Designing a minibinder for a 3D domain-containing protein

The target is a 3D domain-containing protein from Phragmitibacter flavus.

Target sequence: MGRLVLGFCLIGWLTGCGRSLPPFEPPMQRAPFQQVRATAYTHSERDHWKYGRRSALGTPLRAGEMNSAAADWSRWPAGTVFRVMETGQLYQVDDYGWALSGTNTIDLYKPDRSQMNAWGVRRVNLQILHWGDPRESWRVLYPRREHKHVARMLKQMR

Starting binder: DYEALLERILGAPSDDDVSDEEILELFRAYARSGAGAGAGEEYPPTDPLFFLSGMKAKAARSGLEALSAEDAEAFRSYRRFYKEQQ

Predicted structure:
């Protein structure tokens, strides 16, 4: 692994490229109140015209009263509901991604690029309202275990 | 003064001894204060300013009137968590 560090040197410009996982961060203690790094994402414009906007659970990506979020499911199992205290907005974890695996970053779905860009990167205070079931997360992830980012999450869940 | 309000509210014997209006006044007092400026608004969850800084940010974004009874109830949950950490 050390000899492939080149991928990390290019992270700033190759987000999601090179198949290098982000550096592993020690998991936070499970608590109903947490401070986390929060980024934002939106659907790919290319996915719009072919397949629609889908979460890793196969459900539509949501922006409204309840909003979709992506995270490492070993840290926030799918179905976890939280409030971002700074905005009052509710999120449910229904997605994951390469850039989030092994990290304490949560990615907040925004319905368009303007809102995504306005969010940027922030540290936010979360209230966890409901913890998802890690067994259901395992069931969804296990068939996808050949992917490195999924394998990393599964290893932390065992 | 938010410090005196905070001390009283955290020190109350039970959640029922603290009204929504007292909690909301605490949020407003902190949001109007100069506290946290220059010191960074990133407090660990074990520090009650963690909660207040979140409310101050919400107020800055949406106005003081956006702070609601739901936020007061969330603070009661936080107060229980805070006391467990002591």
């Amino acid at each position: 692994m050390g000899r492939l560090v080149l991928g990390f040197c290019l992270i700033g410009w190759l987000t999601g490229c090179g198949r290098s996982l982000p550096p592993f961060e020690p998991p936070m203690q499970r608590a109903p109140f947490q401070q986390v790094r929060a980024t934002a994402y939106t659907h790919s414009e290319r996915d719009h015209w072919k397949y629609g906007r889908r979460s890793a659970l196969g459900t539509p990506l949501r922006a409204g009263e309840m909003n979709s979020a992506a995270a490492d499911w070993s840290r926030w199992p799918a179905g976890t509901v939280f409030r971002v205290m700074e905005t009052g907005q509710l999120y449910q974890v229904d997605d994951y991604g390469w850039a989030l695996s092994g990290t304490n970053t949560i990615d907040l779905y925004k319905p368009d690029r303007s809102q995504m860009n306005a969010w940027g990167v922030r540290r936010v205070n979360l209230q966890i309202l409901h913890w998802g079931d890690p067994r259901e997360s395992w069931r969804v992830l296990y068939p996808r275990r050949e992917h490195k980012h999924v394998a990393r999450m599964l290893k932390q869940m065992r | 003064d938010y410090e005196a309000l905070l001390e009283r509210i955290l020190g109350a014997p039970s959640d029922d001894d603290v009204s929504d209006e007292e909690i909301l006044e605490l949020f407003r007092a902190y949001a109007r204060s100069g506290a946290g400026a220059g010191a960074g608004e990133e407090y660990p969850p074990t520090d009650p300013l963690f909660f207040l800084s979140g409310m101050k940010a919400k107020a800055a974004r949406s106005g003081l009137e956006a702070l609601s009874a739901e936020d007061a109830e969330a603070f009661r949950s936080y107060r229980r968590f805070y006391k467990e950490q002591q």

All structures and changes in binding here are predicted, not measured.

Does the E70V, F81Y variant bind the target less well than the starting design? No, it is predicted to bind better, and both swaps in helix 4 are kept. V70 gives up a faint contact with target R83, while Y81 lies against target P32 and F33 as phenylalanine did. Tyrosine preserves a ring suited to these nonpolar neighbors, but the contacts do not explain the gain.

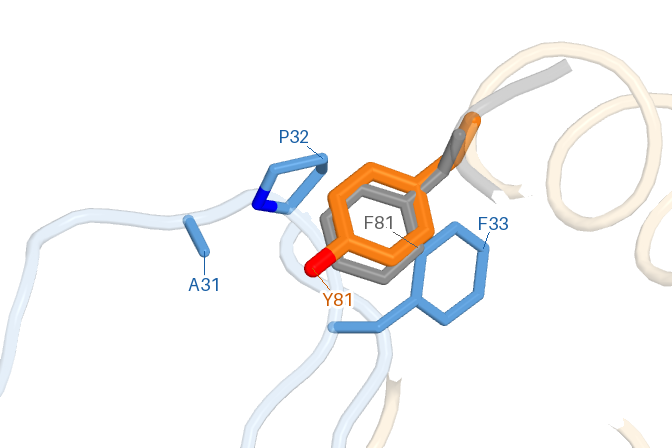
F81Y beside target A31, P32 and F33, with the old side chain gray, the new one orange and target residues blue, as in every close-up. Throughout, dashed lines are the polar contacts of just the one model drawn; the discussion ignores those that don't recur across predictions.

Would the binder bind better or worse after G54I, A57K and A74Q? Far worse, by prediction. In helix 3, I54 presses on target M85, E86 and N125, which glycine only grazed, and K57 loses target E86. Q74 in helix 4 hydrogen-bonds to target Q127, but binder F50 loses its backbone hydrogen bond to target N125. The added bulk may wedge the surfaces apart.

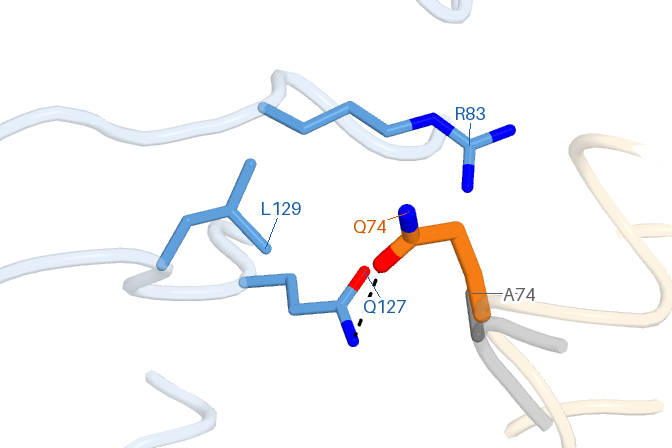
A74Q with target R83, Q127 and L129.

Does the S77I, Y81K variant lose affinity? Yes, the predicted loss is large, and no reliable bound arrangement emerges. In helix 4, S77 skimmed target F33 and Q127, and Y81 covered target P32 and F33. Charged lysine is probably a poor cover for those rings, though isoleucine may also crowd the site.

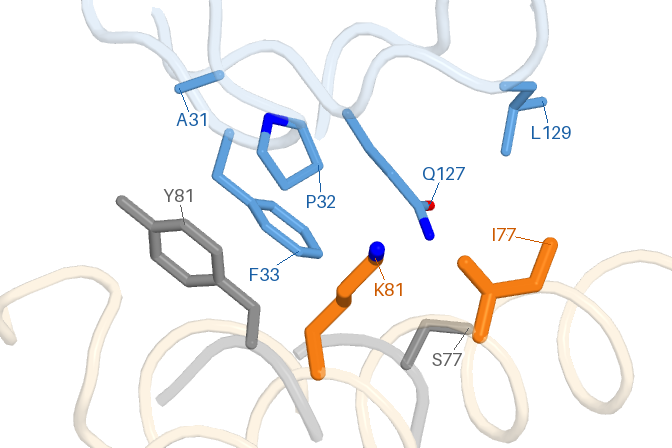
Y81K and S77I with target A31, P32, F33, Q127 and L129.

Is binding better after P45L, A57R and D71Y, or not? It is not. It is predicted to be far worse, with the binder's placement uncertain. Loop residue P45 rested on target F33 and Q34, A57 met target E86, and D71 in helix 4 had no lasting contact. Losing proline's rigidity may unsettle the loop.

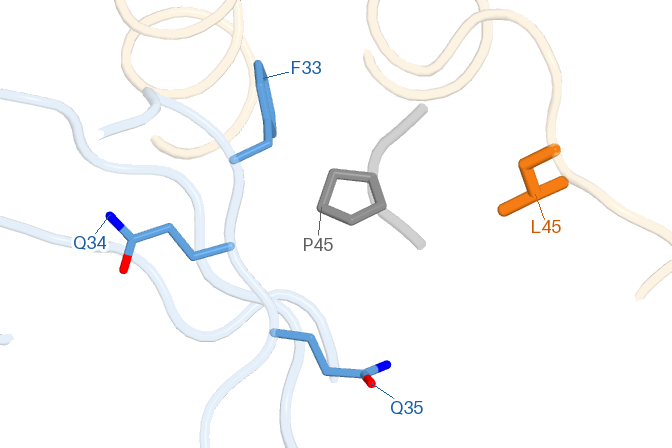
P45L laid onto the earlier design's pose, with target F33, Q34 and Q35.

Does the S77Y, Y81F variant outperform the best design so far? No, it is predicted to underperform. Y77 reaches target A31, P32 and F33, while F81 loses its hold there. The binder shifts, and its P45 and F50 both leave target F33. A ring at 77 seems to displace existing contacts.

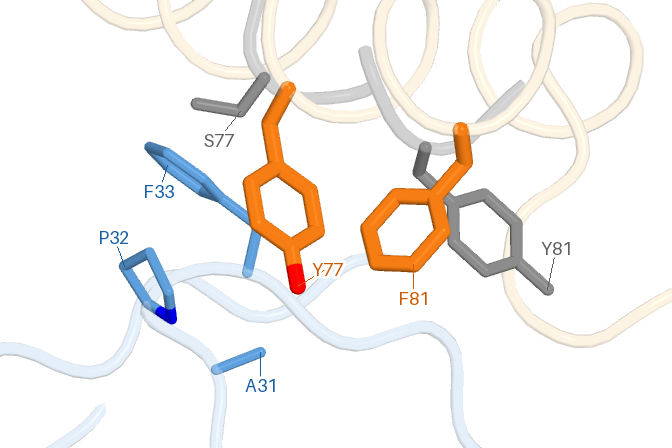
S77Y and Y81F with target A31, P32 and F33, the old binder laid onto the new pose.

Does the K58F, Y81H variant bind less well than the best design so far? Yes, far less well in the prediction, which cannot place it reliably. K58 in helix 3 lay along target E86 and G88. A rigid phenyl ring may fit that loop and strand edge poorly, and the smaller, more polar histidine may cover target P32 and F33 less well.

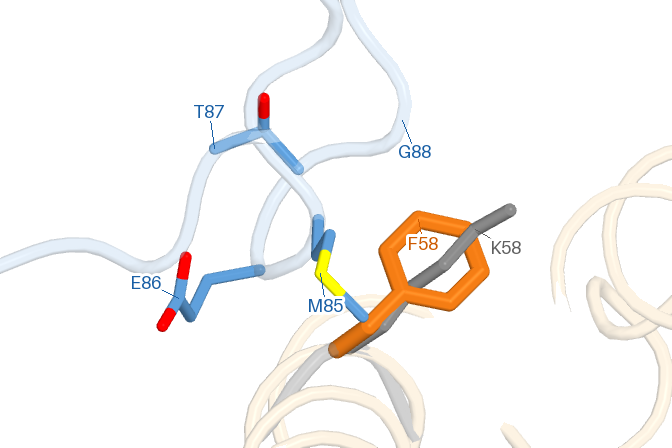
K58F laid onto the earlier design's pose, with target M85, E86, T87 and G88.

Would binding be better or worse after G38D and K58L? Better, as modelled, and both swaps carry forward. Loop position 38 has no lasting target contact before or after. L58 sits against target E86 and T87, where lysine met E86 and G88. This suggests the spot needs fit more than positive charge, although neither swap is tested alone.

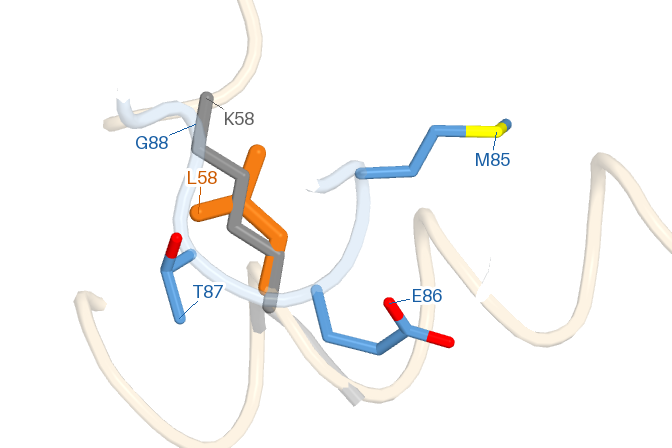
K58L with target M85, E86, T87 and G88.

Does the F50L, L58M, Y78F variant lose affinity? Yes, predicted affinity falls sharply. F50 in helix 3 spanned target F33, Q34, Q35, M85 and N125. Leucine keeps only Q35 and N125, without the backbone hydrogen bond, and is probably too small to bridge the patch. M58 leaves target E86 and T87, while F78 in helix 4 still meets target F33.

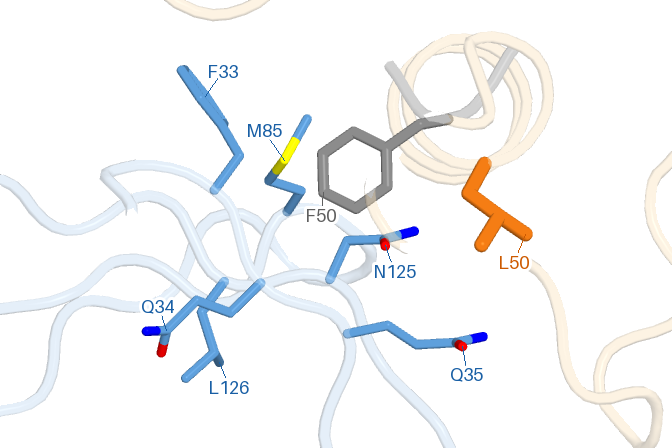
F50L with target F33, Q34, Q35, M85, N125 and L126.

Is binding better after P45S and S77P, or not? No, it is predicted to be much worse, with no dependable docking. Serine removes the proline ring that sat on target F33 and Q34. Proline at 77, also near target F33, lacks a backbone NH and may distort helix 4.

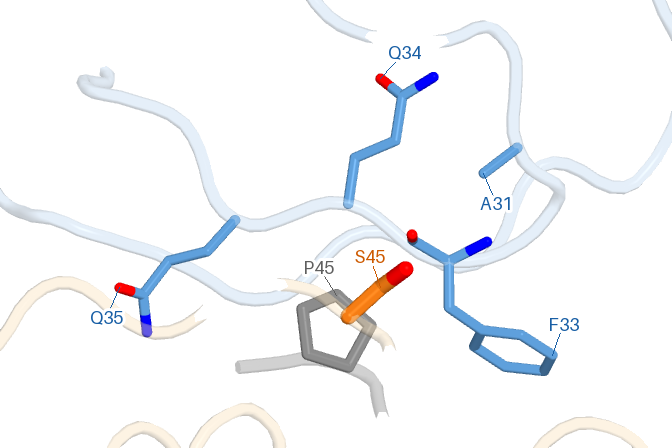
P45S with target A31, F33, Q34 and Q35.

Does the G54L, Y78V variant outperform the best design so far? No, its computed binding is far weaker. L54 reaches target F33, M85 and N125, and V78 still touches F33, but the binder moves and its F50 loses target F33 and Q34. As with isoleucine, bulk at 54 may come at F50's expense.

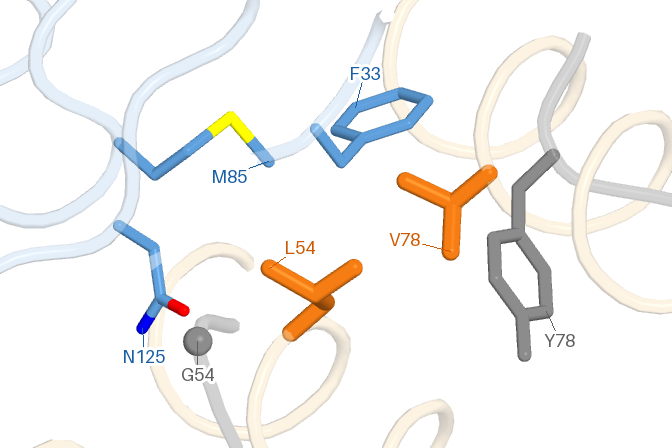
G54L and Y78V with target F33, M85 and N125, the old binder laid onto the new pose.

Does the D71T, S77F variant bind less well than the best design so far? Yes, much less well by prediction, and its position on the target is unresolved. D71 had by now formed a salt bridge with target R83, which neutral threonine cannot make. Phenylalanine probably needs more room than serine had beside target F33 and Q127.

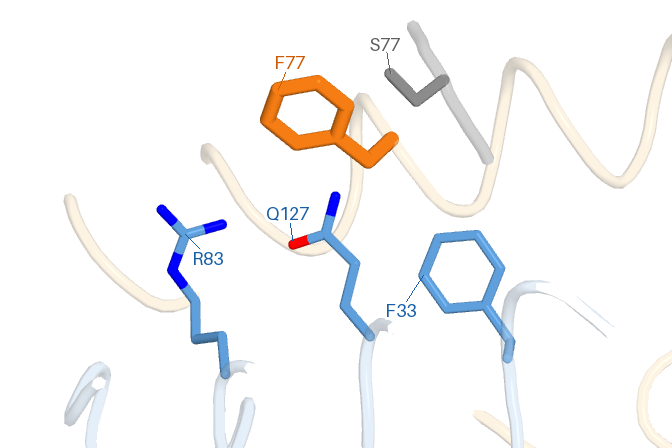
S77F with target F33, R83 and Q127.

Would the binder bind better or worse after G54K and S77V? Far worse, the model suggests. K54 leans on target M85 and N125 without pairing with nearby E86, and V77 moves to target L129. The binder shifts, and its loop residue E42 loses a salt bridge to target R123. Both swaps enlarge small residues, so crowding is plausible.

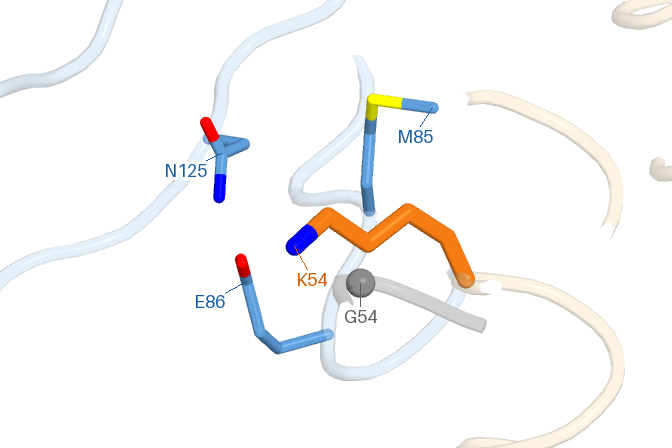
G54K with target M85, E86 and N125.

Does the E42R, L58V variant lose affinity? Yes, a great deal is predicted to be lost, and no convincing complex forms. E42 touched target Q35 and paired with target R123, which arginine would likely repel. Valine may be too short to follow leucine onto target E86 and T87.

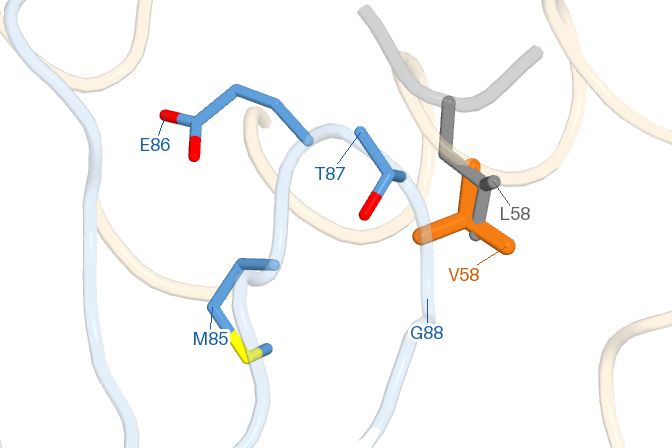
L58V with target M85, E86, T87 and G88.

Is binding better after F50I and M55I, or not? No, the prediction is far worse. I50 keeps target F33, Q34 and Q35 but loses M85 and N125, including the backbone hydrogen bond. I55, also in helix 3, only brushes target M85, where methionine nestled. These branched side chains seem to lack the necessary reach.

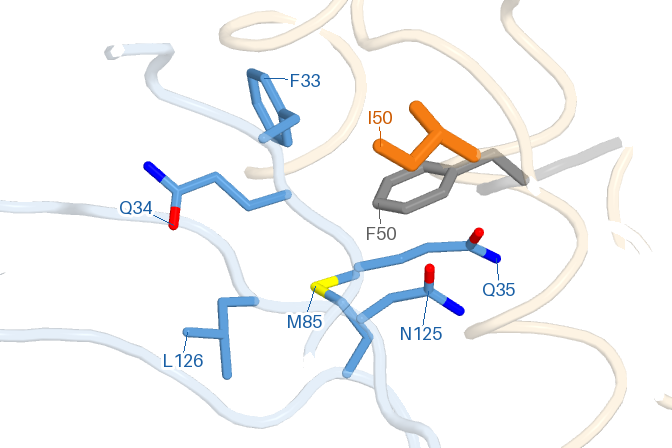
F50I with target F33, Q34, Q35, M85, N125 and L126.

Does the Y2W, E42Q, G54A variant outperform the best design so far? Yes, it is predicted to, and all three swaps are kept. Position 2 in helix 1 stays clear of the target. Q42 still lies against target R123, without the salt bridge or the Q35 contact. A54 settles on target M85 and E86, its methyl group plausibly filling a small gap. Binder S77 and Y81 gain contact with target F33 and A31 respectively. Binder D71 loses its salt bridge to target R83, so neither ion pair appears essential.

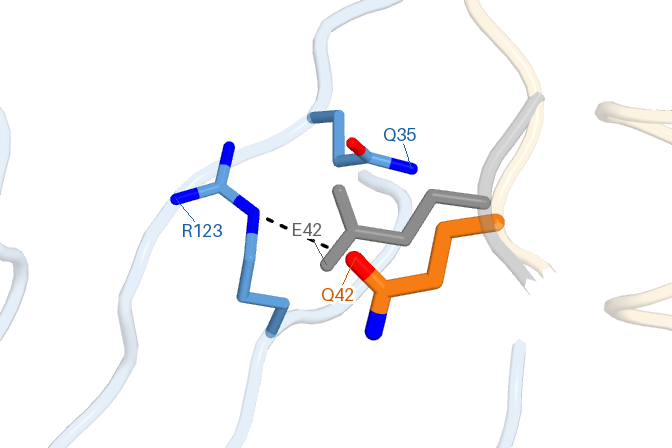
E42Q with target Q35 and R123.

Does the P45W, A54N variant bind less well than the best design so far? Yes, predicted binding is far poorer, with no trustworthy placement. Tryptophan puts a bulky group where compact proline met target F33 and Q34. Asparagine is larger and more polar than the alanine against target M85 and E86. Either could spoil the fit.

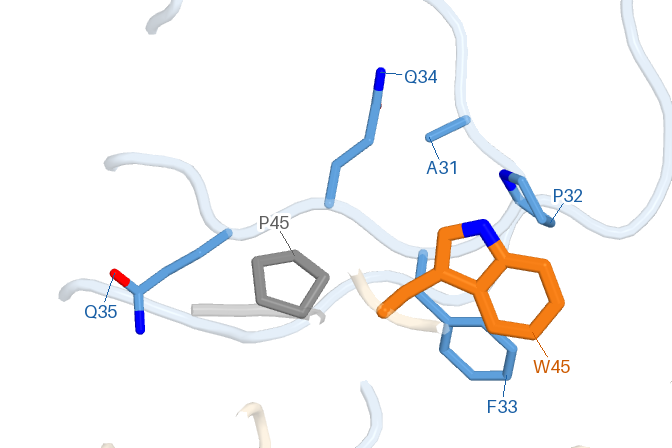
P45W with target A31, P32, F33, Q34 and Q35.

Would binding be better or worse after A57R and Y81I? Worse, according to the prediction. R57 keeps alanine's contact with target E86 and adds a salt bridge, while I81 keeps target P32 and F33 but loses A31. The new ion pair may not make up for losing tyrosine's broad ring.

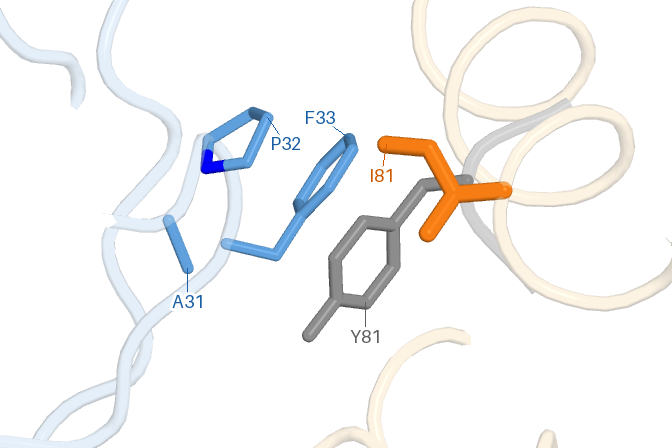
Y81I with target A31, P32 and F33.

Does the Q42D, A74L variant lose affinity? Yes, the computed drop is large. The shorter D42 only skims target Q35 and R123, forming no salt bridge despite its charge. L74 pushes against target R83 and Q127, where alanine grazed F33 and Q127, and binder F51 in helix 3 loses target F33. As with glutamine, extra size at 74 may disturb the central packing.

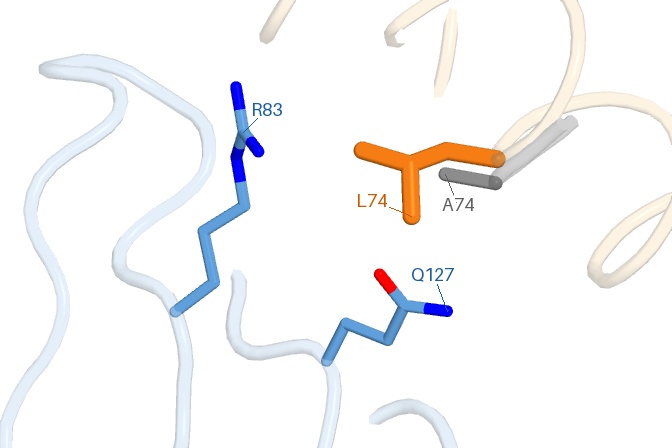
A74L with target R83 and Q127.

The best design overall carries Y2W, G38D, E42Q, G54A, K58L, E70V and F81Y. It is predicted to bind far better than the starting design, with a confidently modelled interface.

Final binder: DWEALLERILGAPSDDDVSDEEILELFRAYARSGAGADAGEQYPPTDPLFFLSAMKALAARSGLEALSAVDAEAFRSYRRYYKEQQ

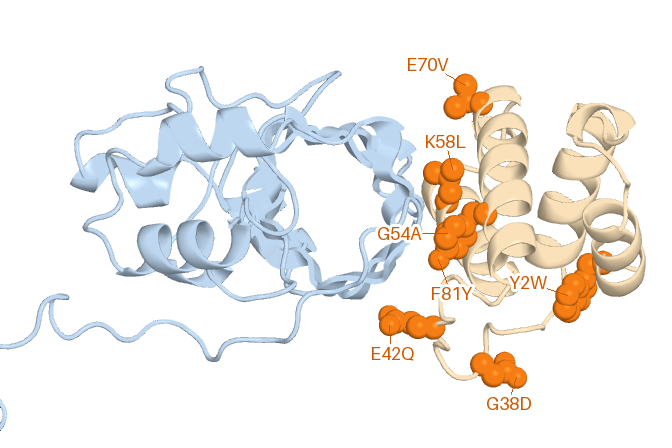
The whole final complex, with the target pale blue, the binder pale orange and side chains that differ from the start as orange spheres.

The predictions favor a binder that surrounds target F33 and M85 with closely fitting, mostly nonpolar side chains. Binder F50 is central, spanning both and hydrogen-bonding through its backbone to target N125. Binder F51, Y78 and Y81 add aromatic cover on target F33, with Y81 extending to A31 and P32. In the binder's loop, the favored residues are proline at 45, Y43 with its backbone bond to target Q35, and glutamine at 42 against target R123. Along target E86 and T87, leucine suits binder position 58, flanked by A57 and R61.

Small residues are favored at binder positions 54, 74 and 77, with alanine at the first two and serine at the last. The predictions argue against bulk there, against replacing P45 or the rings at 50 and 81, and against trading central packing for a peripheral hydrogen bond or salt bridge. Because every step combines swaps, these preferences are inferred from recurring patterns.